The starting design is a 68-residue minibinder that lays two helices against a mostly helical patch of its target, a carrier domain-containing protein (possibly just one domain of it). All structures and effects on binding described here come from computational prediction, not from laboratory experiments.

Target sequence: MTPQKLITDYIADVWMDGDAEGLGPQTPIAELNIIDSAGVFDLVHFLQTEFRITVPLHEVSLENFRSVSAIAALVARLRNDDPRKDGPRKNLPRKDDLPKPDLPQDEGGSAA

Starting design: KPPRFTPDEFFEAVDRFVDRVPEEEYEEAREVAYNLLREFLRFRGIDDPEEIRLLYARIDAIIEAKRQ

Predicted starting complex, target first:
Amino acid sequence: MTPQKLITDYIADVWMDGDAEGLGPQTPIAELNIIDSAGVFDLVHFLQTEFRITVPLHEVSLENFRSVSAIAALVARLRNDDPRKDGPRKNLPRKDDLPKPDLPQDEGGSAA
Amino acid sequence: KPPRFTPDEFFEAVDRFVDRVPEEEYEEAREVAYNLLREFLRFRGIDDPEEIRLLYARIDAIIEAKRQ
Repeated sequence: MTPQKLITDYIADVWMDGDAEGLGPQTPIAELNIIDSAGVFDLVHFLQTEFRITVPLHEVSLENFRSVSAIAALVARLRNDDPRKDGPRKNLPRKDDLPKPDLPQDEGGSAA
Repeated sequence: KPPRFTPDEFFEAVDRFVDRVPEEEYEEAREVAYNLLREFLRFRGIDDPEEIRLLYARIDAIIEAKRQ
């Protein structure tokens, strides 16, 4: 399923009573007040959750959220060549640190 | 259809947004919120300078409350 389809369905579900009819990739959703500027905040959360990306604050603007195609282009850019400017360093390095099969609670057993 | 968000709902969305922002990025978050508030005001035709100033100050108050 394409990012455009997922984004379209979300906007229709949240702001258009589930009816995506008339919502195309170039529809000026902010200018037509389908979403307003507060909706940008909810969209950012949706994009980060759905596509497992981080949206940098400088990308949070009505310009990038003017249409479904603009949002999809933002997602594609953030997924492909720059998933994070800081790199994928949030929690993942700690998760890959070791598989943790060596840290069961064997300590109690040996003491006996 | 007309905008569904009231001014209070706008500031609630800002509040939740800033909750997810690290403190060192609060000034950038403030700028984002200002830009989105400007569009909110423009669309609603709010042009009273005193009302506008009060609404901008609410963004500042949200950010300062989070520093506490």

On the binder's first helix, F10, A13, V14 and F17 gather around target F41. Its second helix sets E28 and V32 against target L57, and L36 against target S37, V40 and F41. The binder's N-terminal loop lies along target W15, N33 and D36.

## Step 1: A13R+F43E

Binder A13, in the first helix, touches target F41, while F43, in the second, rests on target N33. Together the edits are predicted to strengthen binding greatly, and this variant becomes the parent sequence, on which further edits are made. R13 lies across target A38, F41 and D42 and forms a salt bridge with D42. E43 hydrogen-bonds to the target S37 backbone, despite the like charge of target D36 nearby. Either new polar link could explain the gain.

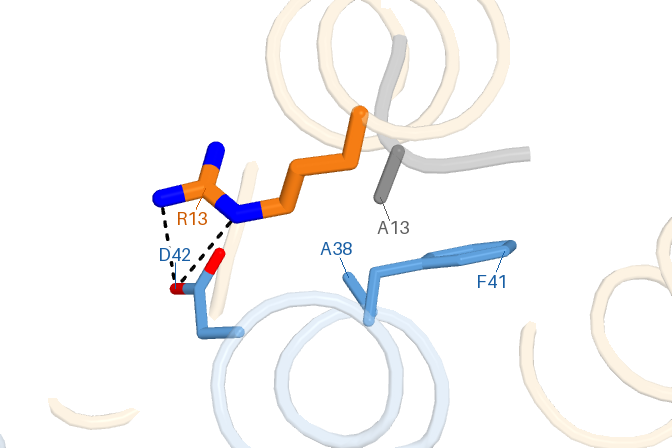
A13R beside target A38, F41 and D42, with the old side chain gray, the new one orange and target residues blue. In every panel, a dashed line is a polar contact in that particular model; the text follows the consensus of the predictions, so the two can differ.

## Step 2: F5M

In the binder's N-terminal loop, F5 contacts target D36 and A38 and makes a backbone hydrogen bond to D36. Methionine is expected to hurt, so F5 stays. M5 keeps only the A38 contact and the binder shifts, which may matter more than the missing ring itself.

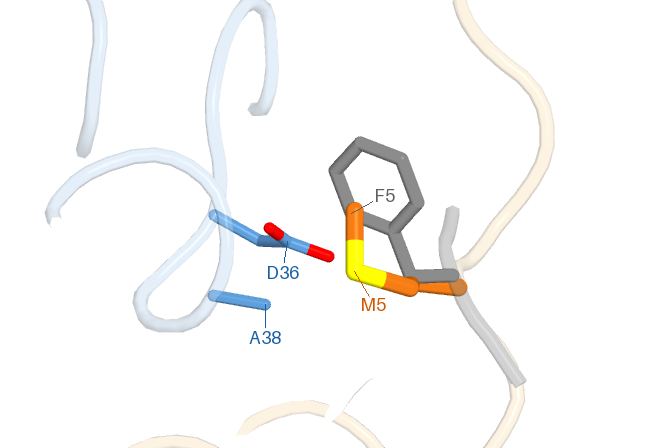
F5M near target D36 and A38, with the old binder superimposed on the new pose.

## Step 3: F17Y+L36M

Binder F17 spans target F41 and L57; binder L36 nestles against target S37, V40 and F41. The pair is predicted to impair binding severely and is dropped. Y17 additionally reaches target V44 and M36 reaches target L62, but the binder moves and its V21 leaves target L57. The longer side chains may fit poorly here even though they touch more.

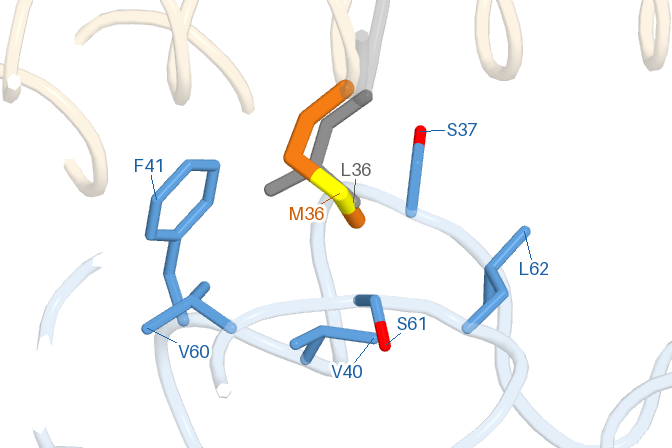
L36M among target S37, V40, F41 and L62.

## Step 4: V32L+E43M

On the second helix, V32 touches target L57 and V60, and E43 bonds to the target S37 backbone. These edits are predicted to weaken binding, leaving the parent sequence unchanged. In a shifted pose, L32 retains only target V60, and M43 lies against target N33. Losing either the hydrogen bond or the L57 contact could be responsible.

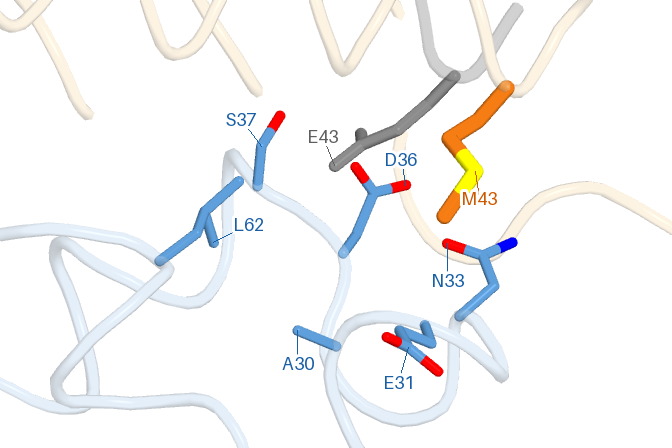
E43M with target N33, D36 and S37.

## Step 5: F5W+L36S

Binder F5 sits by target D36 and A38, and binder L36 covers target S37, V40 and F41. This combination is predicted to diminish binding sharply and is set aside. The variant cannot be placed reliably on the target, so its contacts are unknown. Serine may leave a hydrophobic patch uncovered, or tryptophan may be too bulky.

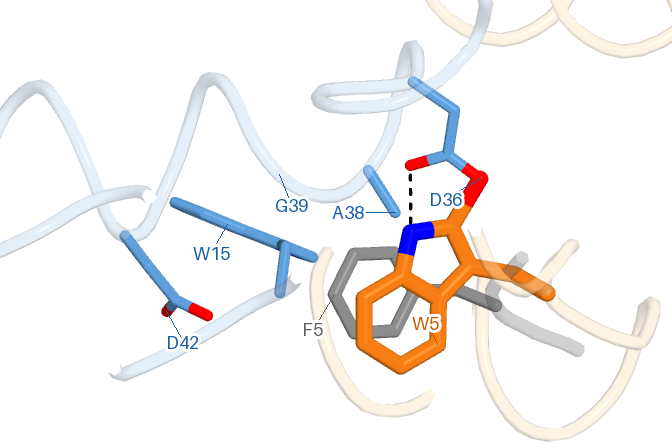
F5W with target W15, D36 and A38.

## Step 6: K1S

K1, at the binder's N-terminus, only grazes target D17. Serine is predicted to improve binding and joins the parent sequence. S1 has no lasting contact with the target, so the contacts do not explain the gain.

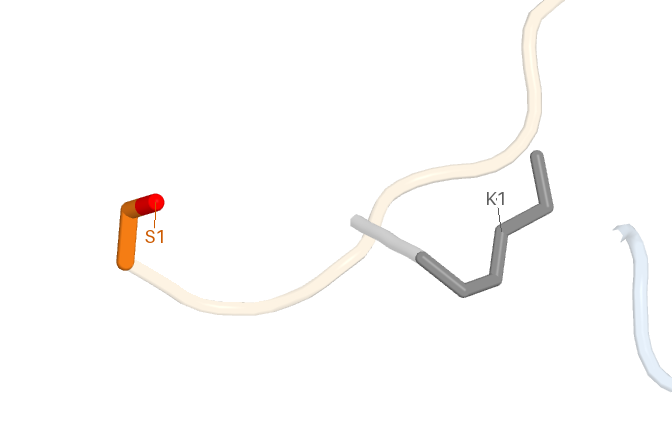
K1S, with the old binder overlaid on the new pose and no target residue near enough to draw.

## Step 7: L36S+E43T

Binder L36 fits against target S37, V40 and F41, while E43 now hydrogen-bonds to both backbone and side chain of S37. The edits are expected to hurt considerably and are not kept. S36 preserves a backbone hydrogen bond to target S37, but its packing shrinks to F41, and T43 makes no stable contact. Both replacements are probably too short to do their predecessors' jobs.

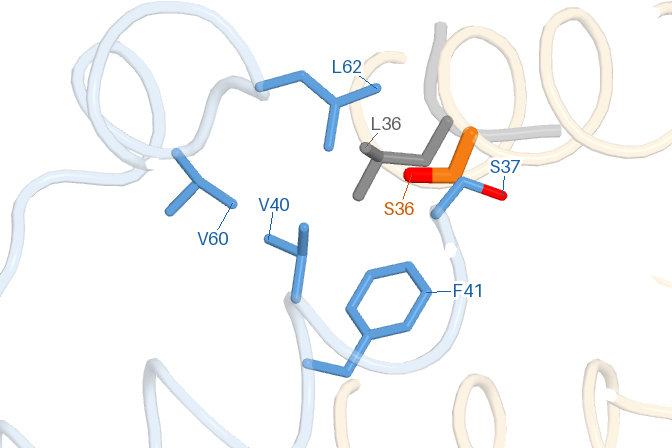
L36S facing target S37, V40 and F41.

## Step 8: F10V+R13Q

On the first helix, F10 and R13 both touch target A38 and F41, and R13 pairs with target D42. The change is predicted to weaken binding markedly, so the parent sequence stands. V10 reaches only A38, and neutral Q13 just brushes F41 and D42. Thinner cover over F41 and the missing salt bridge are both plausible causes.

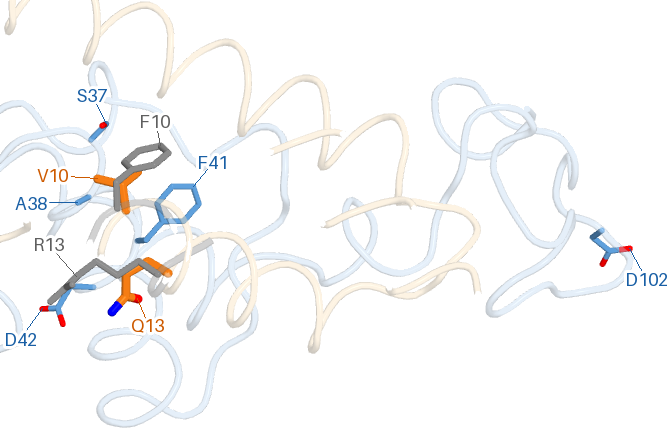
F10V+R13Q opposite target A38, F41 and D42.

## Step 9: V18I+R20M

Further along that helix, V18 has no regular target partner, and R20 leans on target H45. Predicted binding is essentially unchanged, and neither edit is carried forward. I18 stays out of the interface and M20 still meets H45, suggesting that this contact does not need a positive charge.

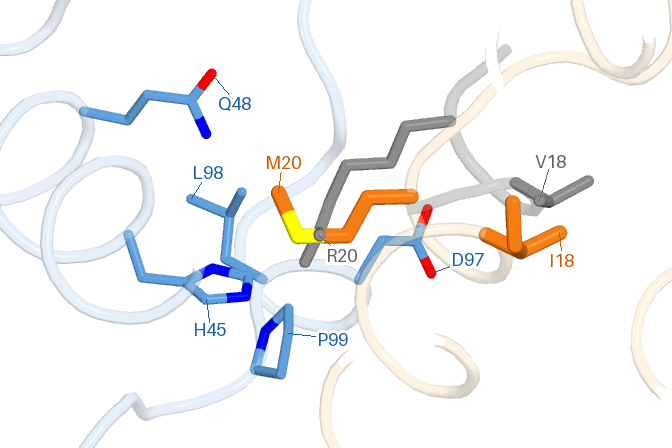
V18I+R20M with target H45 and Q48.

## Step 10: E9R+E43P

Binder E9, in the first helix, makes no consistent target contact; binder E43 bonds to target S37. The two edits are predicted to impair binding heavily and are discarded. R9 gains salt bridges to target D36 and D42, but P43 loses touch, the pose changes, and binder L36 gives up its backbone bond to S37. Proline, which lacks a backbone NH, may distort the second helix at a cost the new salt bridges cannot repay.

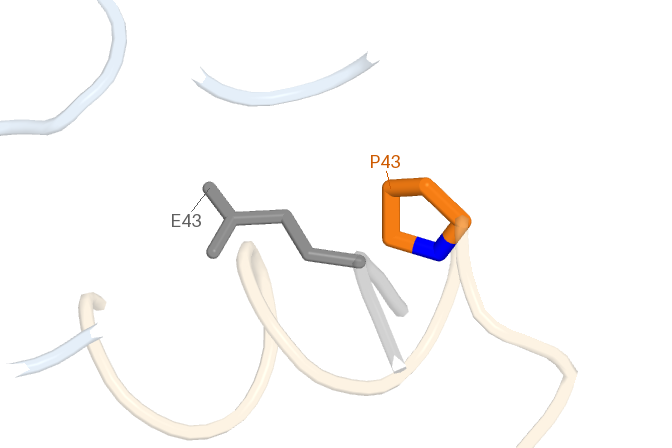
E43P, with the old binder aligned to the new pose and no target residue within drawing range.

## Step 11: E12A+F40Q

E12, in the first helix, has no steady partner on the target. F40, in the second, touches target A38 and makes a backbone hydrogen bond to target S37. The pair is expected neither to help nor to hurt, and the parent sequence is retained. A12 remains unengaged, while Q40 hydrogen-bonds to target D36 and S37, perhaps an even trade for the lost packing.

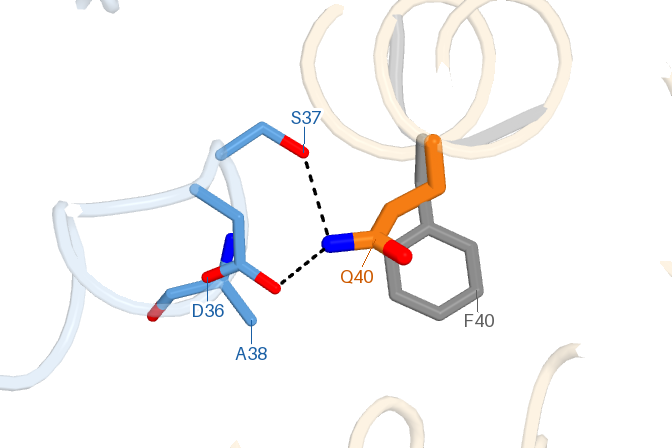
F40Q beside target D36, S37 and A38, with the old binder placed on the new pose.

## Step 12: V32G+L36Y

Binder V32 meets target L57 and V60, and L36, one turn along, meets target S37, V40 and F41. Replacing both is predicted to diminish binding drastically, so both stay. No dependable pose emerges for the variant. Glycine removes a side chain and tends to loosen helices, while tyrosine may overfill the space leucine occupies.

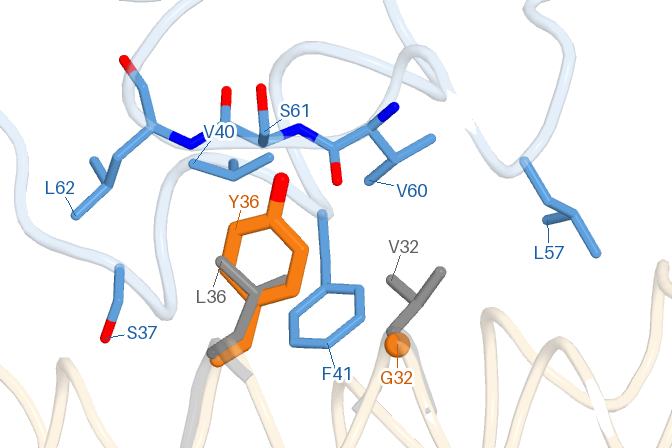
V32G+L36Y overlaid on the earlier design's pose, near target V40, F41, L57 and V60.

## Step 13: R13M+E28R

Binder R13 forms the salt bridge with target D42; binder E28 touches target L57 and hydrogen-bonds to the target H58 backbone. The edits are expected to hurt badly and are left behind. M13 keeps the packing on target A38, F41 and D42 without the charge pairing, and R28 hardly reaches L57 or H58. The loss of one or both polar links is the likely cause.

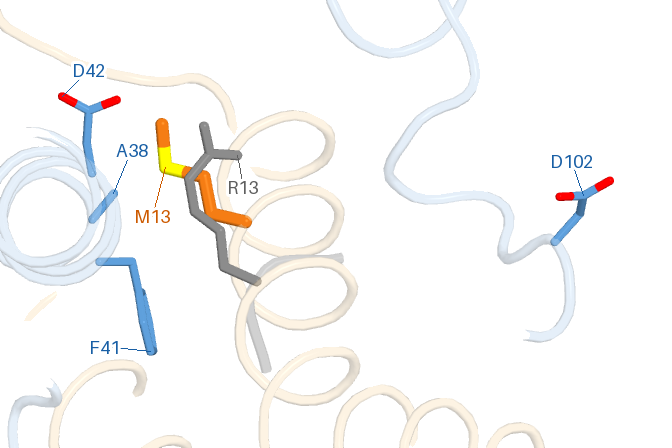
R13M against target A38, F41 and D42.

## Step 14: F17Y+E43Y

Binder F17 bridges target F41 and L57, and binder E43 engages target S37. The two tyrosines are predicted to weaken binding substantially and are not adopted. Y17 keeps the same partners, whereas Y43 trades the S37 hydrogen bonds for contact with target N33. That points toward position 43, although Y17 also appears in step 3 and may carry its own cost.

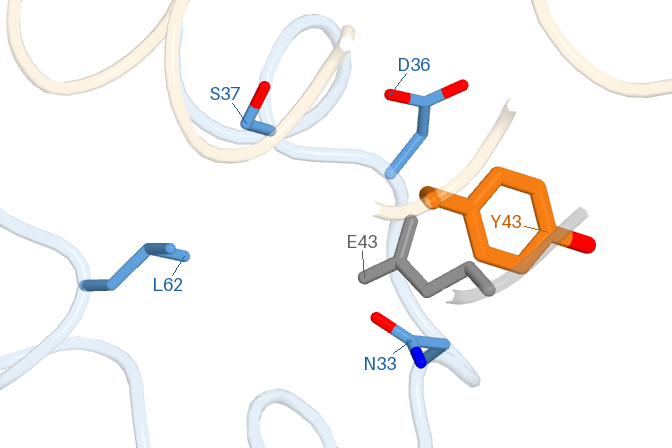
E43Y near target N33, D36 and S37.

## Step 15: F5A+E39D

In the parent sequence, loop residue F5 contacts target W15, D36 and A38, and E39, in the second helix, touches target L62. This pair is predicted to boost binding, and both edits are kept. A5 only skims D36 and A38, while D39 still meets L62. These contacts offer no clear explanation, and neither edit can be credited alone.

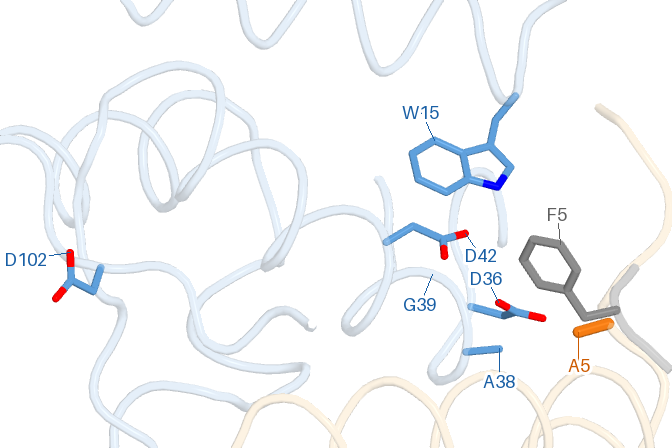
F5A alongside target W15, D36 and A38.

## Step 16: F17L+E28Y

Binder F17 lies on target F41 and L57, while binder E28 touches L57 and bonds to the target H58 backbone. The edits are predicted to impair binding greatly, so the parent sequence holds. L17 reaches only F41, Y28 keeps L57 without the hydrogen bond, and binder L36 loses its backbone bond to target S37. A looser hold around target L57 and H58 probably contributes.

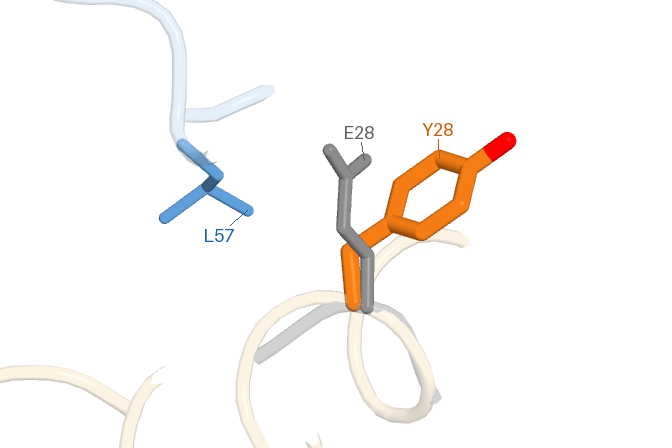
E28Y next to target L57, with the old binder superimposed on the new pose.

## What this target wants from a binder

The best design carries K1S+F5A+A13R+E39D+F43E. It is predicted to bind far better than the starting design, through a confidently modelled interface.

Final design: SPPRATPDEFFERVDRFVDRVPEEEYEEAREVAYNLLRDFLRERGIDDPEEIRLLYARIDAIIEAKRQ

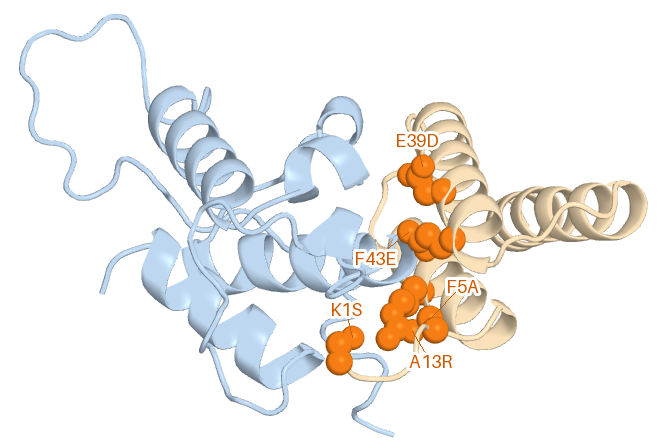
The whole final complex, with the target pale blue, the binder pale orange and side chains that differ from the start as orange spheres.

The predictions favor a closely fitted hydrophobic center: binder F10, V14, F17 and L36 around target F41, with F17 and V32 on target L57. Phenylalanine at 10 and 17, valine at 32 and leucine at 36 outrank the alternatives tried, although those were all tested in paired edits.

Around that center, the predictions favor three polar anchors on the binder: arginine at 13 for target D42, glutamate at 28 for the target H58 backbone, and glutamate at 43 for target S37. Binder positions 12, 18, 20 and 40 appear more tolerant, and small residues are acceptable at 1 and 5.

The changes to avoid are resizing the central side chains, giving up the polar anchors, and putting glycine or proline into the second helix. Extra contacts alone are a poor guide, since several variants gain them and still lose predicted binding.